# A nanobody interface with the molybdopterin synthase sulfur carrier subunit

The starting design was a nanobody (VHH) modelled against the molybdopterin synthase sulfur carrier subunit from Acetobacter. All structures were computed, as was every gain, loss or preservation of binding; nothing was measured.

Target sequence: MSADVTVLYFAALRERMGRSRDILTLSENTRTVGALLMERRKVDPTLDAALSGPGTLRVAVNRQLSDLSAPVQAGDEVAVFPPMTGG

Starting nanobody: EVQLVESGGGLVQAGGSLRLFCAASGFSVSGYDMAWLRQAPGKRREWVALITTEGDLFYAKSVKDRFTISRDNAKNTVSLQMNSLKPEDTAIYFCAKEDYGEDTASLSWGQGTQVTVSS

The predicted pose of the binder on its target:
């Protein structure tokens, strides 16, 4: 069975990425949202630039608001929103 | 110009329900991601629910299956239906409009409405 996670981009990230989603492959070292995104950023400069900057990165796993420490499993959907500074 | 006014809070017994309302003016609620946040005494403000412009819904783990966010474009309001309330839901609840800048998002929010859940 493929160990894939769907990453969905929302708001300004969708525009910056030029696409609404990516399919990312899990590995032994990418068991959290943060680790998954960090590994992809190493090889995807568009994503790296889009997630850089001030503020807290907002994420959800399977429509549940979470943080970067949240676990991910095959078949999960990870939503990513632009970083947010305090308001 | 931009205003968000929360209402519907109050004192309710555990297990009860409340419906919060957010009246928006100066913008259309259909054009922005809208959210509910809450802040309990001594704690940081936390995300409760989010509705995107596309209609996608997101909820905090602690409220999933108990709370429902909805948007009424005709009345220019956002609502939060809160069922099966628990004492830990006690907080000031804020309605928020998400504004997106070049690299980051920021929030506009109202004064909040107090929800107190007694055991």
């Amino acid at each position: 069975m493929s160990a894939d996670v769907t990453v969905l981009y929302f708001a300004a990230l969708r525009e910056r990425m030029g696409r609404s989603r990516d399919i990312l492959t899990l590995s032994e070292n990418t068991r959290t949202v943060g680790a998954l995104l960090m590994e992809r950023r190493k090889v995807d400069p568009t994503l790296d630039a889009a997630l850089s900057g001030p503020g807290t990165l907002r994420v959800a796993v399977n429509r549940q608001l979470s943080d970067l420490s949240a676990p991910v499993q095959a078949g999960d959907e990870v939503a990513v929103f632009p970083p947010m500074t305090g308001g | 110009e931009v205003q968000l006014v929360e209402s519907g809070g109050g004192l309710v017994q555990a297990g009860g329900s409340l419906r919060l309302f957010c009246a928006a003016s100066g913008f259309s609620v259909s054009g922005y991601d809208m959210a509910w946040l809450r802040q309990a005494p001594g704690k940081r403000r936390e995300w409760v629910a989010l509705i995107t412009t596309e209609g996608d819904l997101f909820y905090a783990k602690s409220v999933k299956d108990r709370f429902t966010i909805s948007r009424d474009n005709a009345k220019n309001t956002v609502s939060l239906q809160m069922n099966s309330l628990k004492p830990e839901d006690t907080a000031i609840y804020f309605c928020a409009k998400e504004d997106y800048g070049e690299d980051t998002a920021s929030l506009s929010w109202g004064q909040g409405t107090q929800v107190t859940v007694s055991s």

Numbering is sequential along each chain and follows no antibody scheme. Residues belong to the nanobody unless marked as the target's.

CDR2 lay across target Phe10 and Phe81, with Glu54 and Asp56 paired with target Arg14 and Arg63. CDR3 followed the target's tail from Pro82 to Thr85, while Glu98 and Asp103 paired with target Arg58 and Arg16. Each candidate was compared with the parent, meaning the best design up to that point.

## CDR3 and the neighbouring CDR2 loop

The first candidate changed leucine 57 to valine and glutamate 98 to leucine, and predicted affinity rose. Position 57 still only grazed target Arg63. Leu98 stayed against target Met84 but gave up the salt bridge to target Arg58, and CDR3 contacts shifted, with Tyr100 also reaching that methionine. These contacts did not clearly explain the gain. The candidate became the parent.

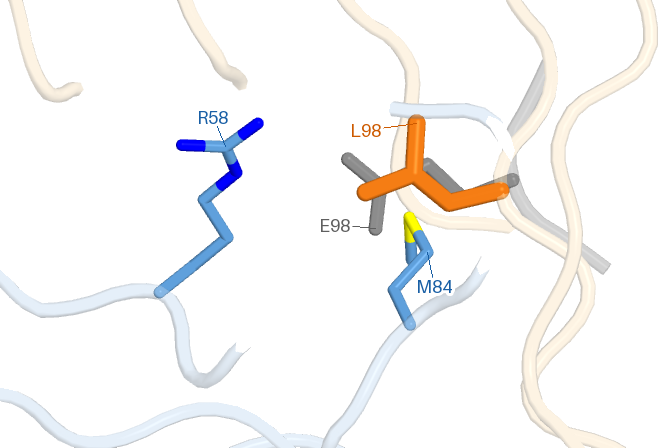
Glutamate 98 to leucine beside target Arg58 and Met84, with the old side chain gray, the new one orange and target residues blue. Each close-up shows one of several predicted models, with close polar atoms joined by dashes; the text follows the consensus of the predictions, so the two can differ.

Changing threonine 52 to valine and alanine 105 to serine gave a better predicted binder. Both positions kept their contacts, while Glu54 gained contact with target Phe10 and a hydrogen bond to the backbone of target Ala11. Valine has a methyl in place of threonine's hydroxyl, which may have suited the adjacent ring of target Phe10, though neither substitution was tested alone. Both were carried forward.

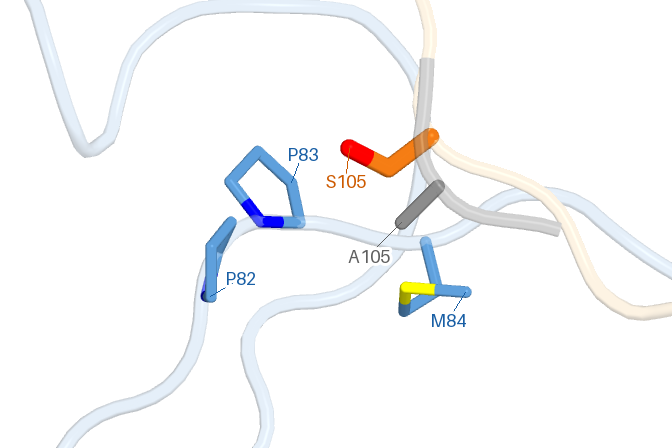
Alanine 105 to serine, with target Pro82, Pro83 and Met84.

With valine 52 to isoleucine and serine 106 to leucine, predicted affinity fell sharply. Ile52 still met target Phe10, but Glu54 and Asp56 lost their contact with that ring. Position 106 remained marginal to the interface. The extra carbon at 52 may have crowded CDR2, and the parent was kept.

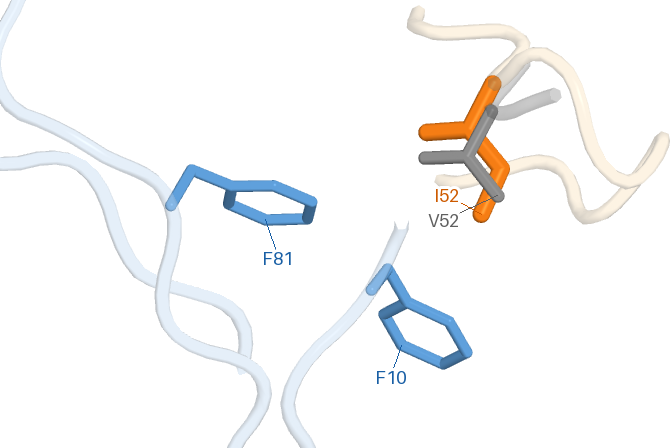
Valine 52 to isoleucine, with target Phe10 and Phe81.

The next candidate combined leucine 98 to glutamate, glycine 101 to tyrosine and serine 105 to alanine, and the predicted effect was positive. Glu98 restored the salt bridge to target Arg58, and Ala105 regained a backbone hydrogen bond with target Pro83. Tyr101 lost glycine's backbone bond to target Arg16 and found no lasting partner, but Asp103 now formed a salt bridge with that arginine and touched target Ala50. The charge pairs plausibly contributed, although no substitution was isolated. This became the parent.

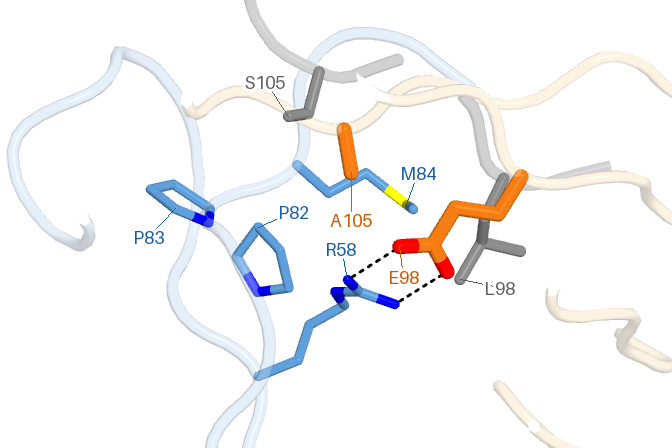
Serine 105 to alanine and leucine 98 to glutamate, with target Arg58, Pro82, Pro83 and Met84.

## CDR2 around target Phe10 and Arg63

Phenylalanine 58 to proline, tyrosine 59 to arginine and alanine 105 to glycine together made a far poorer predicted binder. The complex could not be modelled reliably, so the new contacts were unknown. In the parent, Phe58 covered a broad, largely hydrophobic patch, and the Tyr59 backbone bonded to target Arg63 and Leu65. Proline may have both uncovered the patch and distorted that backbone pairing.

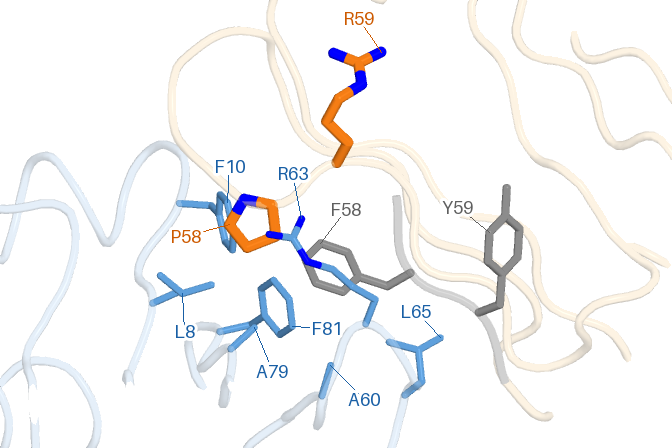
Phenylalanine 58 to proline and tyrosine 59 to arginine, laid onto the parent's pose near target Phe10, Arg63, Leu65 and Phe81.

For valine 52 to leucine with glutamate 98 to aspartate, the predicted effect was strongly negative. The shorter Asp98 still paired with target Arg58 but no longer reached target Met84. As with isoleucine at 52, Glu54 and Asp56 came away from target Phe10, and Glu54 also lost its bond to target Ala11. Either excess bulk in CDR2 or reduced reach in CDR3 could have been responsible.

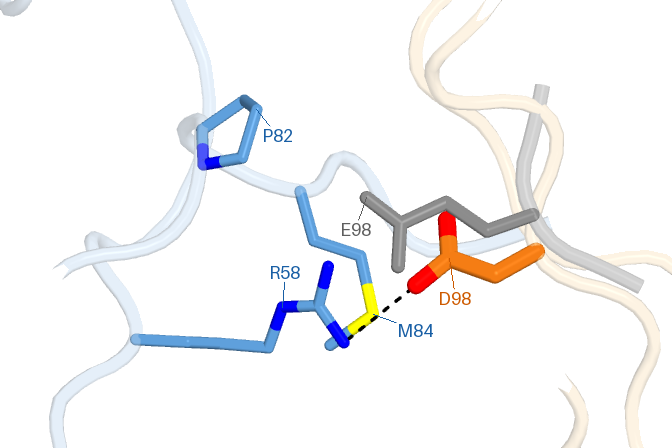
Glutamate 98 to aspartate, with target Arg58, Pro82 and Met84.

Valine 52 to tyrosine was paired with aspartate 56 to glutamate, and predicted affinity fell steeply. Tyr52 lay against target Ala11 and Phe81 instead of Phe10, and Leu50 lost contact with target Phe81. Glu56 retained the negative charge but not the salt bridge to target Arg63, suggesting that this pairing depended on geometry as well as charge.

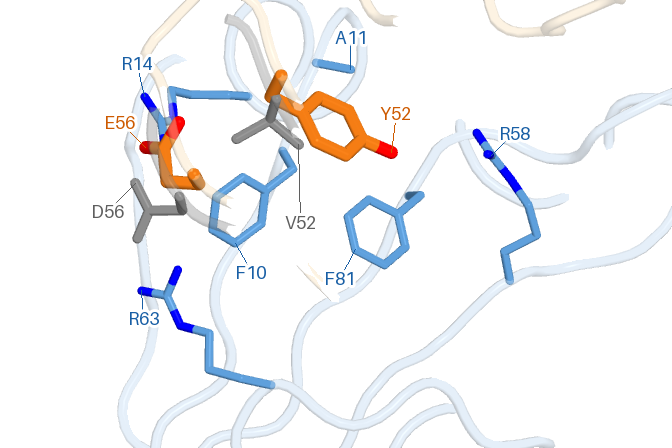
Valine 52 to tyrosine and aspartate 56 to glutamate, with target Phe10, Ala11, Arg63 and Phe81.

A candidate carrying aspartate 56 to lysine and tyrosine 59 to phenylalanine was a much poorer predicted binder. Phe59 preserved the backbone hydrogen bonds, which need no hydroxyl. Lys56, however, put a positive charge beside target Arg63 where a salt bridge had been, making repulsion the likelier explanation.

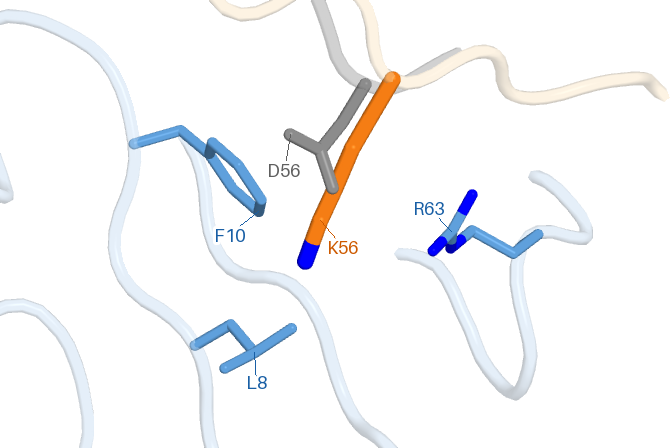
Aspartate 56 to lysine, with target Leu8, Phe10 and Arg63.

Glycine 31 to aspartate, aspartate 33 to asparagine and valine 52 to threonine had a negative predicted effect. In CDR1, position 31 stayed clear of the target and position 33 only brushed target Ala11. Thr52 still met target Phe10, but Glu54 lost the contacts it had gained when valine arrived, consistent with a preference for valine there.

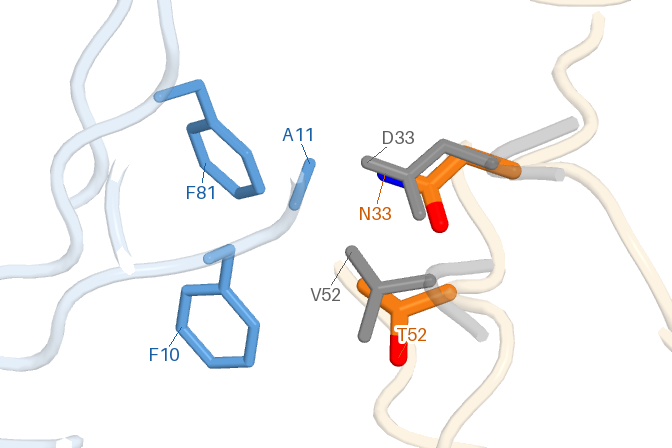
Valine 52 to threonine and aspartate 33 to asparagine, with target Phe10, Ala11 and Phe81.

## The target's arginines and aromatic patch

After the substitutions glutamate 98 to arginine, tyrosine 100 to phenylalanine and aspartate 103 to glutamate, predicted affinity fell a long way. Arg98 bonded to the backbone of target Pro82 but could not replace the salt bridge to target Arg58, and Glu103 lost hold of target Arg16 and Ala50. Phe100 kept tyrosine's contacts, so the missing charge pairs seemed the more probable cause.

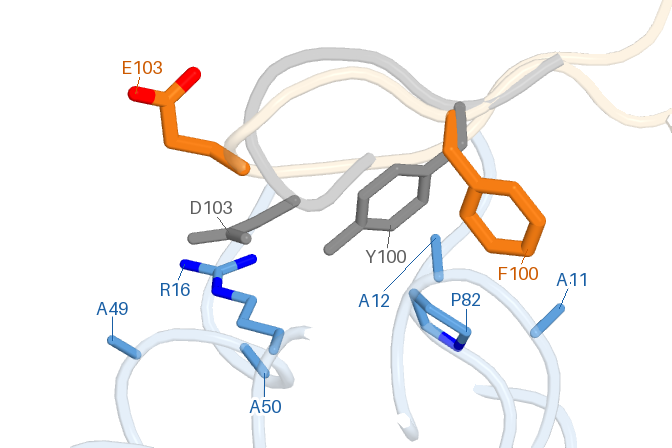
Aspartate 103 to glutamate and tyrosine 100 to phenylalanine, with target Ala12, Arg16, Ala50 and Pro82.

Combining aspartate 33 to serine, glutamate 54 to threonine and aspartate 56 to asparagine produced a poorer predicted binder. Position 33 remained peripheral. Thr54 only skimmed target Phe10 and Arg14, while Asn56 kept contact with target Phe10 but left target Arg63. Neutral polar groups apparently did not make up for the CDR2 salt bridges.

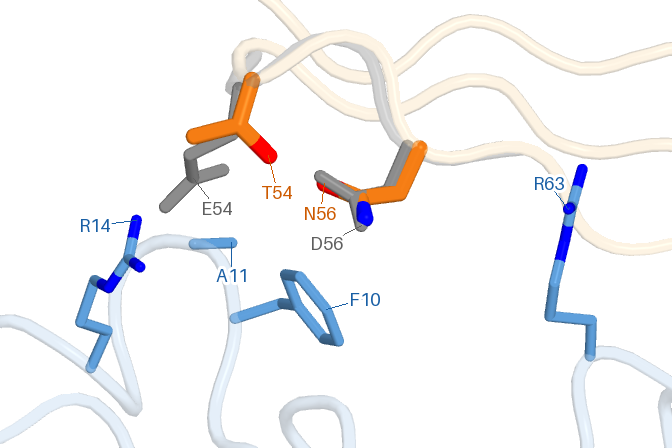
Glutamate 54 to threonine and aspartate 56 to asparagine, with target Phe10, Ala11, Arg14 and Arg63.

Aspartate 33 to serine, this time with phenylalanine 58 to proline, had a large negative predicted effect. Ser33 lost an already faint contact. Pro58 still touched target Ala60, Arg63 and Leu65 but fell short of target Phe10, Ala79 and Phe81. Losing the aromatic ring from this hydrophobic surface probably mattered most.

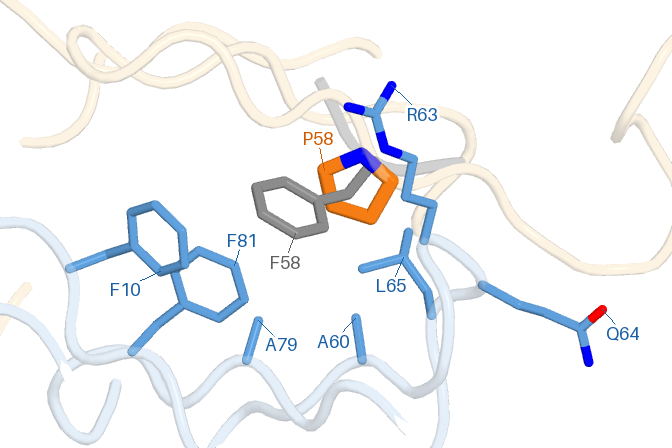
Phenylalanine 58 to proline, with target Phe10, Ala60, Arg63, Leu65, Ala79 and Phe81.

Glutamate 54 to tyrosine and phenylalanine 58 to tyrosine yielded a far poorer predicted binder. Tyr54 rested against target Arg14 without a salt bridge, and the contacts with target Phe10 and Ala11 were gone. Tyr58 reached the same residues as phenylalanine, though placing its hydroxyl in a mostly nonpolar site may have added a cost.

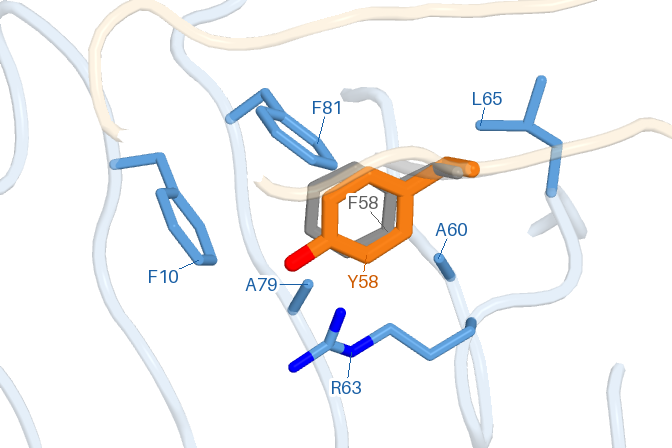
Phenylalanine 58 to tyrosine, with target Phe10, Ala60, Arg63, Leu65, Ala79 and Phe81.

When aspartate 33 to methionine, glutamate 54 to phenylalanine and aspartate 103 to glutamine were combined, predicted affinity fell sharply. Met33 gained contact with target Phe81. Phe54 leaned on target Arg14 and Gln103 hydrogen-bonded to target Arg16, but neither could form a salt bridge. The added hydrophobic contact seemed too little to compensate.

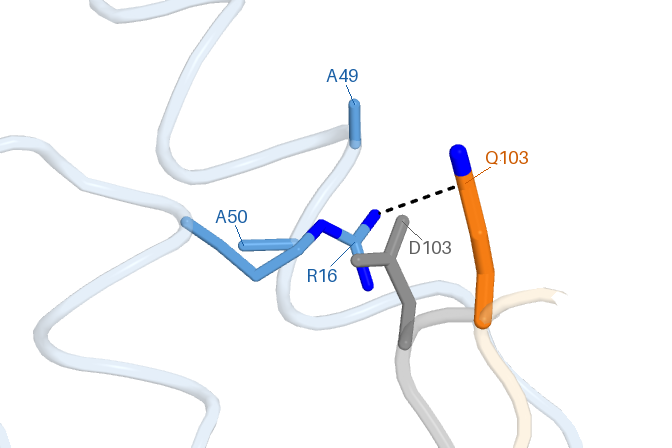
Aspartate 103 to glutamine, with target Arg16, Ala49 and Ala50.

Aspartate 33 to phenylalanine with leucine 50 to methionine left predicted affinity about the same. Phe33 reached target Phe10, Ala11 and Phe81, and Met50 kept leucine's contact with target Phe81. Meanwhile, Trp47 came away from target Arg58, and Asp103 lay less snugly against target Arg16 while keeping its salt bridge. Gains and losses may have cancelled, and the parent was retained.

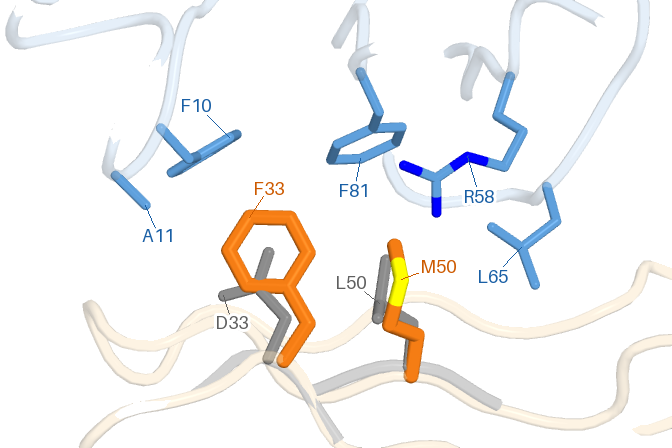
Aspartate 33 to phenylalanine and leucine 50 to methionine, with target Phe10, Ala11, Arg58, Leu65 and Phe81.

## CDR3 between target Arg16 and the tail

For phenylalanine 58 to tyrosine, aspartate 103 to tryptophan and serine 106 to threonine, the predicted effect was strongly negative. Trp103 spread over target Ala12, Glu15 and Arg16 at the expense of the salt bridge, while Thr106 stayed at the margin. Tyr58 again kept phenylalanine's contacts, and any cost of its hydroxyl could not be separated from that of a lost charge pair.

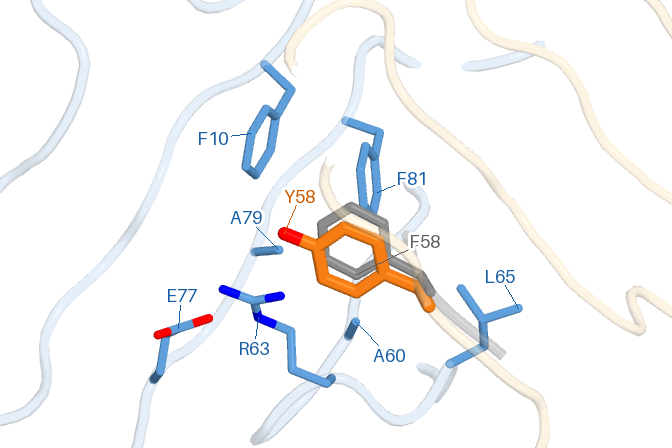
Phenylalanine 58 to tyrosine, with target Phe10, Arg63, Leu65, Glu77 and Phe81.

The candidate with glutamate 98 to aspartate and aspartate 103 to threonine was a much poorer predicted binder. Asp98 once more held target Arg58 but lost target Met84. Thr103 made no persistent contact where aspartate had engaged target Arg16 and Ala50. Together these changes probably loosened the hold of CDR3.

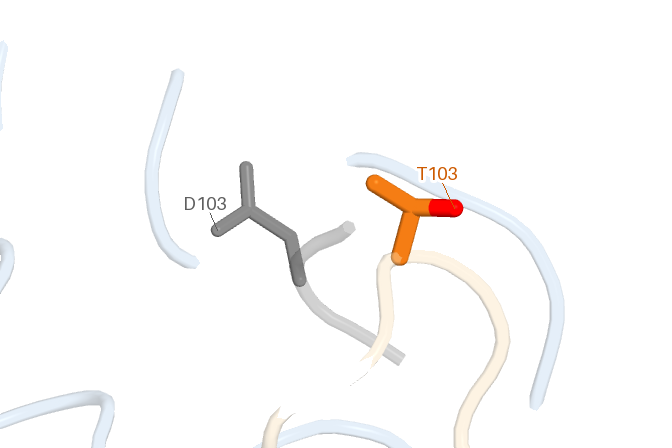
Aspartate 103 to threonine, with the parent laid onto the new pose and no target residue near enough to draw.

With glutamate 54 to valine, aspartate 56 to methionine and alanine 105 to isoleucine, predicted affinity fell steeply. Val54 and Met56 stayed against target Phe10, but the salt bridges to target Arg14 and Arg63 disappeared. Ile105 kept its backbone bonds and added contact with target Pro82, while Glu98 lost target Met84. Nonpolar contact again appeared to be an inadequate replacement for charge pairing.

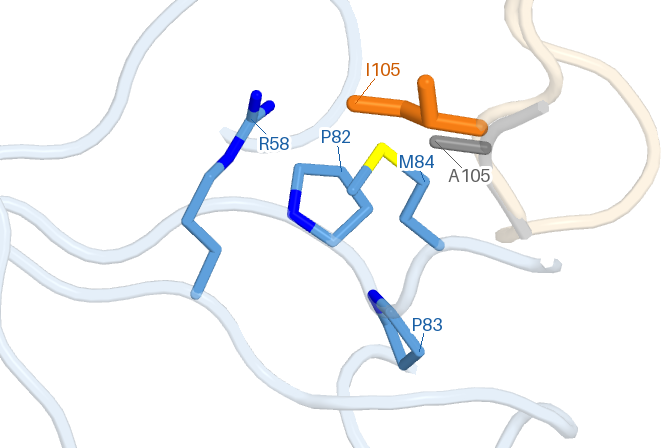
Alanine 105 to isoleucine, with target Arg58, Pro82, Pro83 and Met84.

Tyrosine 100 to tryptophan and aspartate 103 to tyrosine had a negative predicted effect. Trp100 kept target Ala12 and Pro82 and extended to target Leu13, Arg16 and Ala50. Tyr103 added target Ala49 but exchanged the salt bridge to target Arg16 for a hydrogen bond. The wider aromatic surface may have offset that loss only in part.

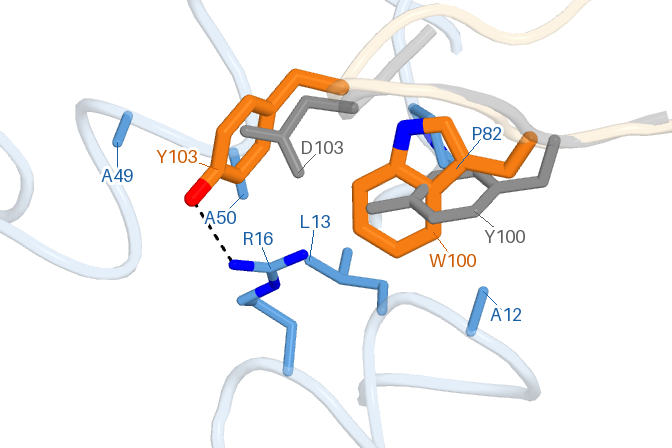
Aspartate 103 to tyrosine and tyrosine 100 to tryptophan, with target Ala12, Leu13, Arg16, Ala49, Ala50 and Pro82.

## The whole interface

The best design overall was the fourth candidate, a far better predicted binder than the start, with a confidently modelled interface. It carried threonine 52 to valine, leucine 57 to valine and glycine 101 to tyrosine; positions 98 and 105 had returned to their starting residues.

Final nanobody: EVQLVESGGGLVQAGGSLRLFCAASGFSVSGYDMAWLRQAPGKRREWVALIVTEGDVFYAKSVKDRFTISRDNAKNTVSLQMNSLKPEDTAIYFCAKEDYYEDTASLSWGQGTQVTVSS

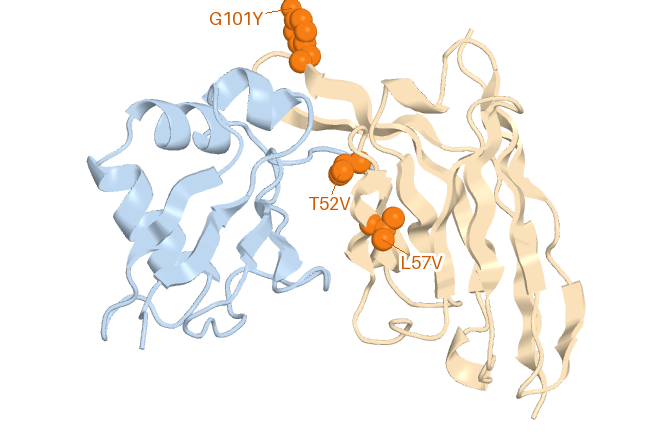
The final complex, with the target pale blue, the nanobody pale orange and side chains that differ from the start as orange spheres.

The predictions favored a hydrophobic centre: Phe58 across the patch around target Phe10, Leu65 and Phe81, a nonpolar residue at 50, and a compact valine at 52. Tyr100 supplied aromatic contact with target Ala12 and Pro82, and the backbones of positions 59 and 105 hydrogen-bonded to the target's loops.

Around that centre, they favored acids facing the target's arginines: Glu54 for target Arg14, Asp56 for target Arg63 and Asp103 for target Arg16. Glu98 served both target Arg58 and Met84, although the case for its charge was weaker, since leucine there appeared in an improved candidate.

The predictions argued against larger side chains at 52, proline or tyrosine at 58, and removing or reversing the charge at 54, 56 or 103. Even swaps between aspartate and glutamate at 56, 98 and 103 appeared only in much poorer predicted binders. Because substitutions always came in groups, these preferences remained inferences, but the pattern favored close fit and well-placed charge pairs over added contact surface.